Researcher: A glutamate on a helix marks this site, with strands and several acidic loop residues making up much of the rest. The target is UPF0310 protein CWM47_31960 from Cytophagaceae, and the binder is a nanobody, numbered sequentially along its chain.

Target: MAKTTKYFLISASRDHVLKGVEGGFVQAGHGRRDLVSKLSKGDWIVLYSAKDEYEGGKPLQKFTALGQVTDEEPYQPDAAENFKPYRRAVAFQEATETEIRPLLEQLYFMKNTKSWGLYLISGFRELSKADFDVIQAAMK

Starting nanobody: QVQLVESGGGLVQAEGSLRLSCLVSGDDFKYHVLGWYRQAPGKQREFVARINGLGLTRYADSVRGRFTISKDNSKKTLYLQMGSLQPEDTAVYYCRLRGGKDYWGQGTQVTVSS

Predicted starting complex, target first:
Amino acid sequence: MAKTTKYFLISASRDHVLKGVEGGFVQAGHGRRDLVSKLSKGDWIVLYSAKDEYEGGKPLQKFTALGQVTDEEPYQPDAAENFKPYRRAVAFQEATETEIRPLLEQLYFMKNTKSWGLYLISGFRELSKADFDVIQAAMK
Amino acid sequence: QVQLVESGGGLVQAEGSLRLSCLVSGDDFKYHVLGWYRQAPGKQREFVARINGLGLTRYADSVRGRFTISKDNSKKTLYLQMGSLQPEDTAVYYCRLRGGKDYWGQGTQVTVSS
């Protein structure tokens, strides 16, 4: 059977997202292998940032990046690194940071909730193609 | 299969300049993270510079302000413009492509004489 492209939302502060964009990678849950192992080559991701900085940051509430997974397996930073999170290689695309609030009523996974921030606390969630398409179009 | 071929190395006097090129054949060049690394005799390979699919660059502190990484997507070529070269820059320079797999070139020797 041909594999089906999947779409994921991953939460991280904007400063961590930007480091990943510069380095062409994504992490989840501060480097958990089990989370990034759910991604397959060709899958799409969108990054959501509730805050602009991990420590002491201000509210942001924006989608901050999107891209497509390019590798087959998770990898870790080069051996000289002290911190060895698990990562996936990502081809990030040009995208405009986009506020989530104007999109909430269009997003099926946020339907019927006034507590949308709580649903994003997990930091890793599969999206329908329809929801991903709404976000991607808004970030163009 | 992705292949990377470096060129442009050679012997140069201190304070001189060189431009390295890395021709990439095969996979999608445009979207991947591309970089330069170097290895001096008896030392570990070290990061020099990288450029991602969006054109964002990063440099090792030892080369910041002296080296410039760039690329030409139409020619599938990665460049390293090296200025103000010092004997400590003497090394074999390797290009790297990180995409679906991790690919390295064969290396090109840069020798900076005092």
């Amino acid at each position: 059977m041909a594999k089906t492209t999947k779409y994921f939302l991953i939460s991280a502060s904007r400063d961590h997202v930007l480091k990943g964009v510069e380095g062409g990678f994504v992490q989840a849950g501060h480097g958990r292998r089990d989370l990034v192992s759910k991604l397959s080559k060709g899958d799409w991701i969108v990054l959501y940032s509730a805050k602009d900085e991990y420590e002491g940051g201000k509210p942001l509430q924006k989608f901050t990046a999107l891209g497509q997974v390019t590798d087959e397996e998770p990898y870790q930073p080069d051996a000289a690194e002290n911190f060895k999170p698990y990562r996936r290689a990502v081809a990030f695309q040009e995208a405009t940071e986009t506020e989530i609030r104007p999109l909430l009523e269009q997003l099926y996974f946020m339907k019927n909730t006034k507590s949308w921030g709580l649903y994003l606390i997990s930091g890793f969630r599969e999206l329908s193609k329809a929801d991903f398409d709404v976000i991607q179009a808004a970030m163009k | 299969q992705v292949q990377l071929v470096e060129s442009g190395g050679g012997l140069v006097q201190a304070e001189g300049s060189l431009r390295l090129s890395c021709l990439v054949s095969g996979d999608d060049f445009k979207y991947h993270v591309l970089g330069w690394y170097r290895q001096a005799p008896g030392k570990q390979r070290e990061f020099v510079a990288r450029i991602n699919g969006l054109g964002l660059t990063r440099y090792a502190d030892s080369v910041r302000g002296r080296f410039t990484i760039s690329k030409d997507n139409s020619k599938k070529t990665l460049y390293l413009q090296m200025g103000s070269l010092q004997p400590e820059d003497t090394a074999v320079y390797y290009c790297r492509l990180r995409g679906g797999k991790d690919y390295w070139g064969q290396g090109t020797q840069v020798t900076v004489s005092s």

Modeller: All structures and effects here are computed predictions, not measurements. That glutamate is the target's Glu22, which forms a salt bridge with the nanobody's Arg50 in CDR2. CDR1 lies against target Thr70 and Ala91, while CDR3 reaches Thr70, Tyr75 and Asp78.

Researcher: What does H32N+R58K do to the starting design?

Modeller: It is predicted to be very harmful. His32 in CDR1 rests on target Thr70, and Arg58 in CDR2 on Glu22, but the variant has no reliable placement. Neither mutation can be blamed individually, and the start remains the running best.

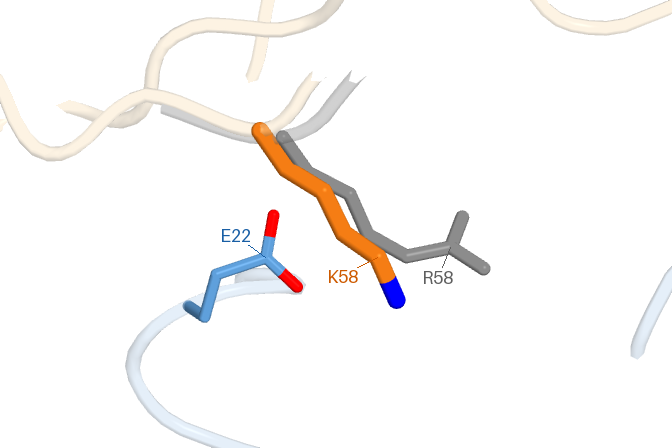
R58K near target Glu22, with the old side chain gray, the new one orange and target residues blue. Only one of the repeated predictions is pictured each time, with dashes for its possible hydrogen bonds; the text follows the consensus of the predictions, so the two can differ.

Researcher: And Y31N+R58K?

Modeller: This pair is predicted to be helpful and becomes the running best. The smaller Asn31 in CDR1 still meets target Ala91, and Lys58 keeps both the positive charge and the Glu22 contact. The nanobody's Asp102 also comes near target Asp78, an unfavorable pairing, so the contacts don't explain the gain.

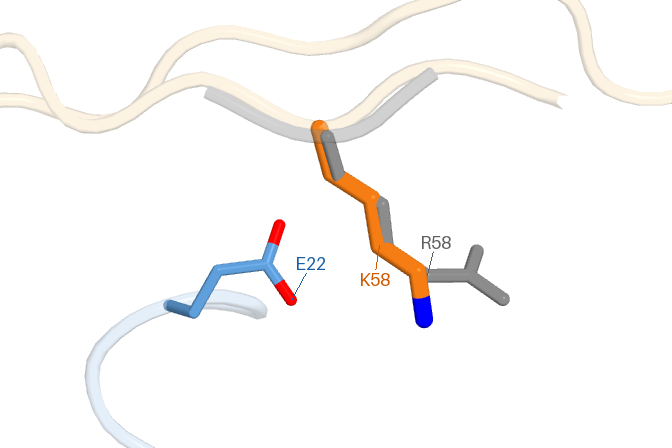
R58K beside target Glu22.

Researcher: What about L56D?

Modeller: The prediction is that it is severely harmful, so it is dropped. Leu56 in CDR2 only grazes target Val21, yet with aspartate no dependable pose emerges. A negative charge probably sits badly by that greasy valine and the acidic Glu22.

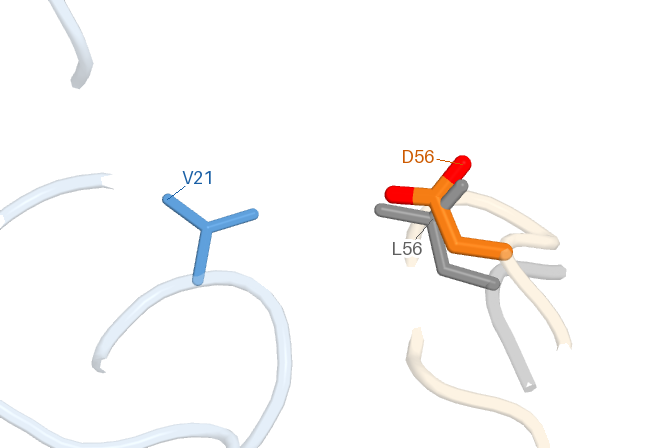
L56D with target Val21.

Researcher: How does L34V+L56I+G100F fare?

Modeller: It is predicted to be helpful, and all three mutations join the running best. Position 34 in CDR1 has no consistent target contact either way. Ile56 trades leucine's light touch on Val21 for contact with Glu22. In CDR3, Gly100 only skims target Thr70, Asp71 and Glu72, whereas Phe100 lies against Lys41 and Glu72, plausibly covering their carbon stems. The Asp102 approach to Asp78 also disappears. Any of these changes could contribute.

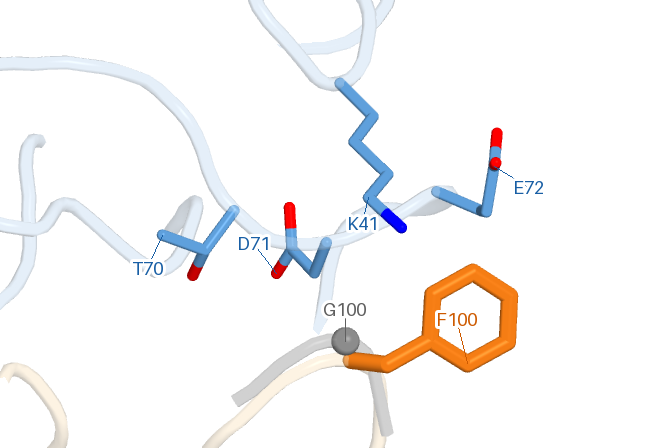
G100F among target Lys41, Thr70, Asp71 and Glu72.

Researcher: What happens with R50Y+I56L+G99V?

Modeller: That variant is predicted to be very harmful and is discarded. With no trustworthy pose, only the old contacts offer clues. Tyrosine cannot reproduce Arg50's salt bridge, leucine undoes the Ile56 change beside Glu22, and valine adds bulk in CDR3 where Gly99 skirts target Thr70, Asp71 and Ala89. Their effects can't be separated.

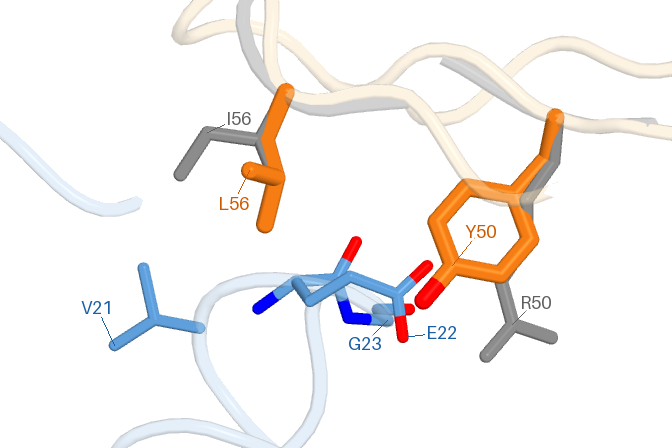
R50Y+I56L laid onto the earlier design's pose, with target Val21, Glu22 and Gly23.

Researcher: And H32N alone?

Modeller: Here it is predicted to be helpful, and it carries forward. Histidine simply leans on target Thr70, while asparagine's amide forms a hydrogen bond to it, the likely source of the gain. This mutation was also in the first variant, so its effect appears to depend on the surrounding nanobody sequence.

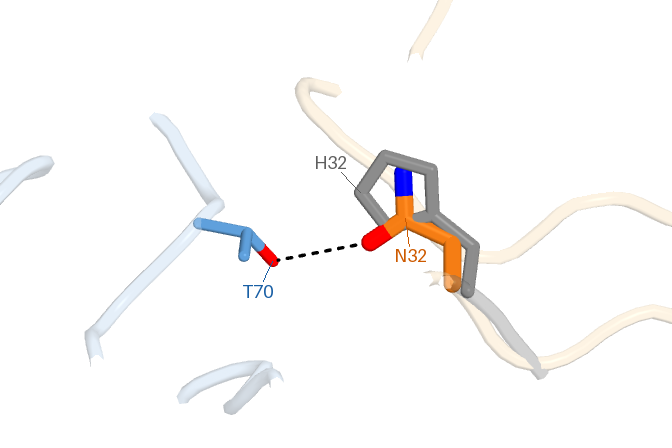
H32N next to target Thr70.

Researcher: What comes of N31Y+N52V?

Modeller: Together they are predicted to be highly harmful, leaving the running best unchanged. Asn31 only brushes target Ala91, but Asn52 in CDR2 hydrogen-bonds to the backbone of Val21, which a valine side chain cannot do. The variant finds no settled position. That bond is one suspect, though this variant also pairs Tyr31 with Asn32, as the first did.

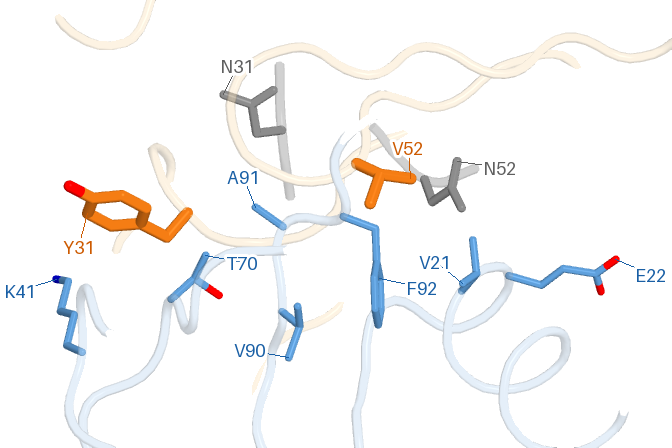
N31Y+N52V with target Val21, Glu22, Lys41, Thr70, Val90, Ala91 and Phe92.

Researcher: What about R50I?

Modeller: It is predicted to be harmful, so Arg50 stays. The salt bridge gives way to faint contact with target Glu22 and Gly23, and the nanobody's Lys58 loses Glu22 too. A short hydrocarbon seems a poor partner for that carboxylate.

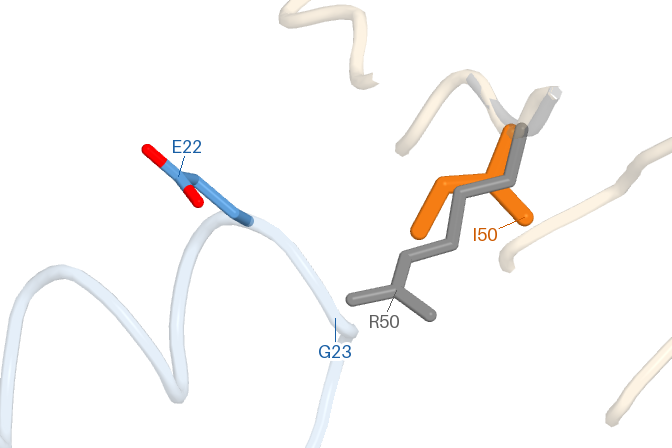
R50I near target Glu22 and Gly23.

Researcher: And F100V?

Modeller: Valine is predicted to be harmful there and isn't kept. Phe100 contacts target Lys41 and Glu72 and makes a backbone-to-backbone hydrogen bond with Glu72. Val100 retains only the contact with Glu72. The larger ring probably spans the patch and helps position the loop for that bond.

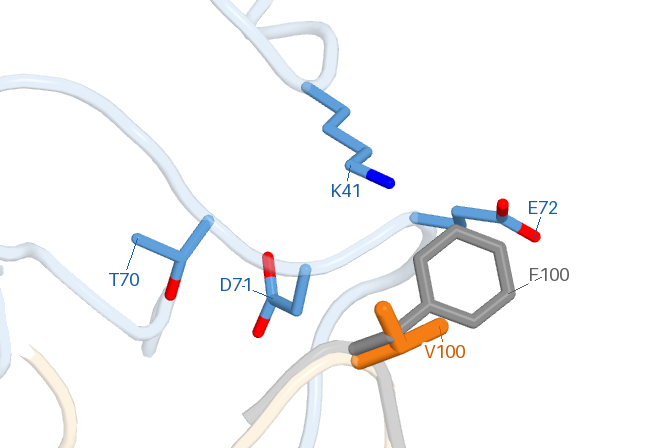
F100V with target Lys41, Thr70, Asp71 and Glu72.

Researcher: How does R50T do?

Modeller: This mutation is predicted to be harmful, and the running best stands. Threonine loses the Glu22 salt bridge and keeps no regular contact with the target. Taken with isoleucine, it suggests that the position needs reach and positive charge, and that polarity alone won't do.

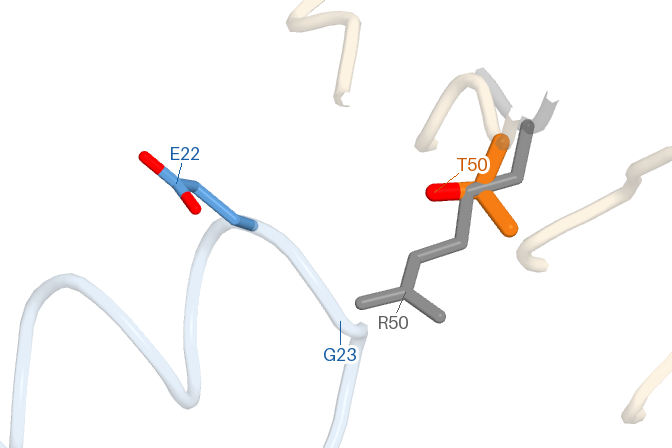
R50T near target Glu22 and Gly23.

Researcher: What does L54I change?

Modeller: It is predicted to be strongly harmful, so leucine remains. Leu54 in CDR2 nestles against target Phe92, Gln93 and Glu94, while isoleucine keeps the last two and loses Phe92. The side chains are equal in size, but isoleucine branches closer to the backbone, which may spoil the fit against the phenylalanine.

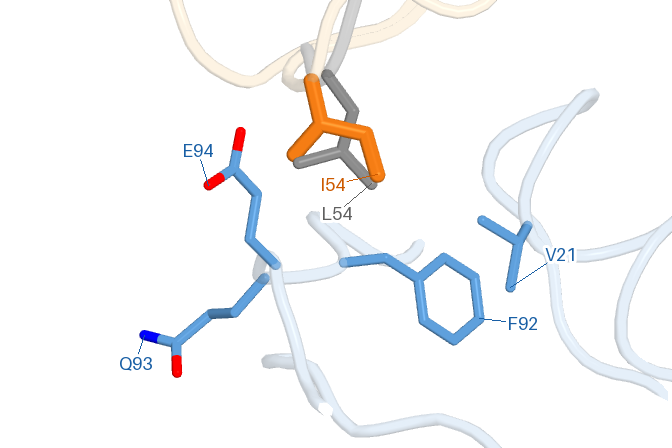
L54I with target Val21, Phe92, Gln93 and Glu94.

Researcher: And G55N+K58R+G99S?

Modeller: The trio is predicted to be very harmful and is set aside. Beforehand, Gly55 in CDR2 has no lasting target contact, Lys58 meets Glu22, and Gly99 lightly touches Thr70, Asp71 and Ala89. Afterwards the placement is too uncertain to read. The glycines may allow loop shapes that other residues resist, but no mutation is isolated.

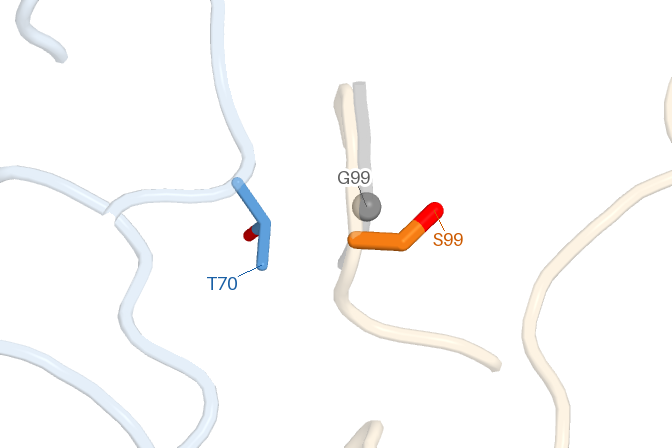
G99S beside target Thr70.

Researcher: What about D28E?

Modeller: It is predicted to be helpful and enters the running best. Neither acid at this CDR1 position holds a contact with the target, so the effect is presumably indirect. Asn32 now also rests against target Thr70 and Phe100 against Asp71, while the nanobody's Arg98 loses a salt bridge to Asp71. Why the longer side chain does this is unclear.

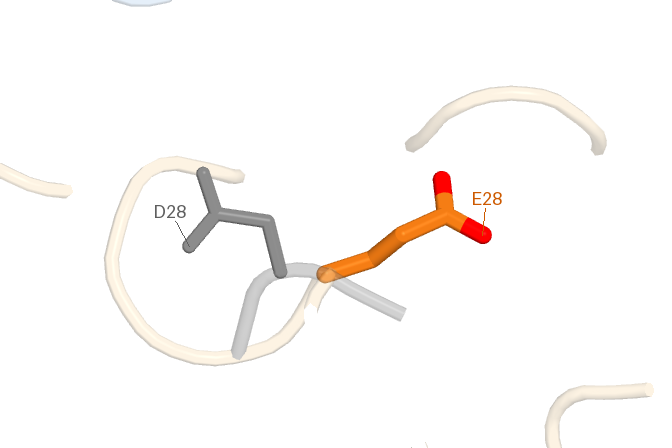
D28E, with no target residue close enough to be drawn.

Researcher: How about I56H?

Modeller: Histidine is predicted to be severely harmful, so Ile56 is retained. Isoleucine sits against target Glu22, and the variant yields no credible pose. Along with the aspartate result, this suggests an aliphatic side chain suits the spot better than a polar one.

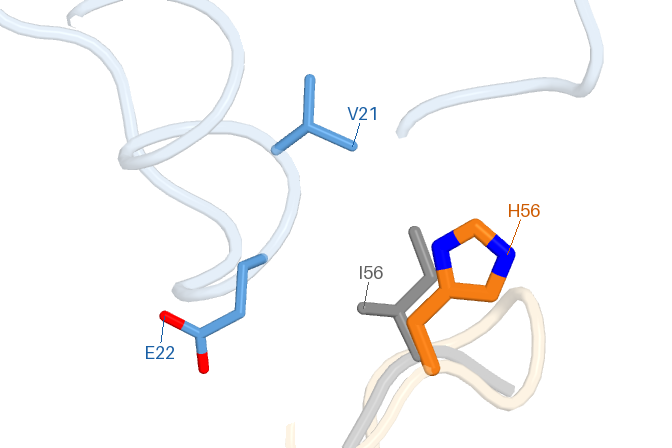
I56H laid onto the earlier design's pose, with target Val21 and Glu22.

Researcher: And K58D?

Modeller: It is predicted to be very harmful and is not adopted. Lys58 lies against target Glu22, but the variant docks differently, with Asp58 against target Tyr108 and Ala130. Repulsion from Glu22 plausibly disfavors the original arrangement.

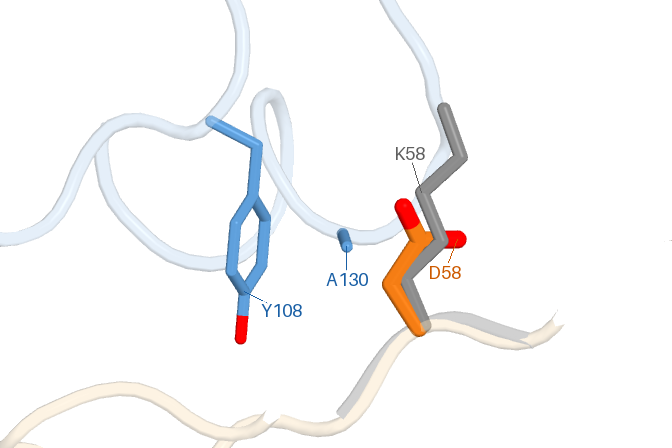
K58D with target Tyr108 and Ala130, the old binder laid onto the new pose.

Researcher: Which design comes out best overall?

Modeller: The one carrying D28E+Y31N+H32N+L34V+L56I+R58K+G100F. It is predicted to be far better than the start, and its interface is modelled with confidence.

Final nanobody: QVQLVESGGGLVQAEGSLRLSCLVSGDEFKNNVVGWYRQAPGKQREFVARINGLGITKYADSVRGRFTISKDNSKKTLYLQMGSLQPEDTAVYYCRLRGFKDYWGQGTQVTVSS

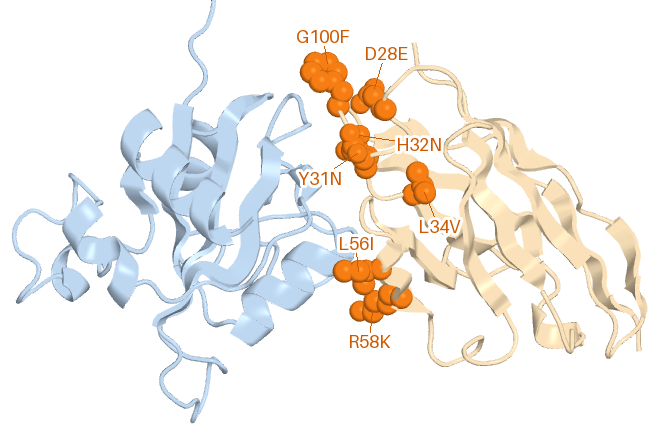
The whole final complex, with the target pale blue, the binder pale orange and side chains that differ from the start as orange spheres.

Researcher: So what does this target want from a binder?

Modeller: Around target Glu22, the predictions favor Arg50 for the salt bridge, a positive residue at 58 and an aliphatic one at 56. They favor leucine's shape at 54 against Phe92, an asparagine at 32 hydrogen-bonding to Thr70, and a large ring at 100 across Lys41, Asp71 and Glu72.

Other modelled contacts are never tested singly: Asn52 bonds to the Val21 backbone, Arg96 and Lys101 pair with target Asp78 and Glu72, and Arg98 lies on Tyr75 and Ala89.

The predictions argue against acids near Glu22, histidine at 56, short uncharged residues at 50, isoleucine at 54 and valine at 100. Less certainly, they discourage replacing Gly55 or Gly99, or combining Tyr31 with Asn32.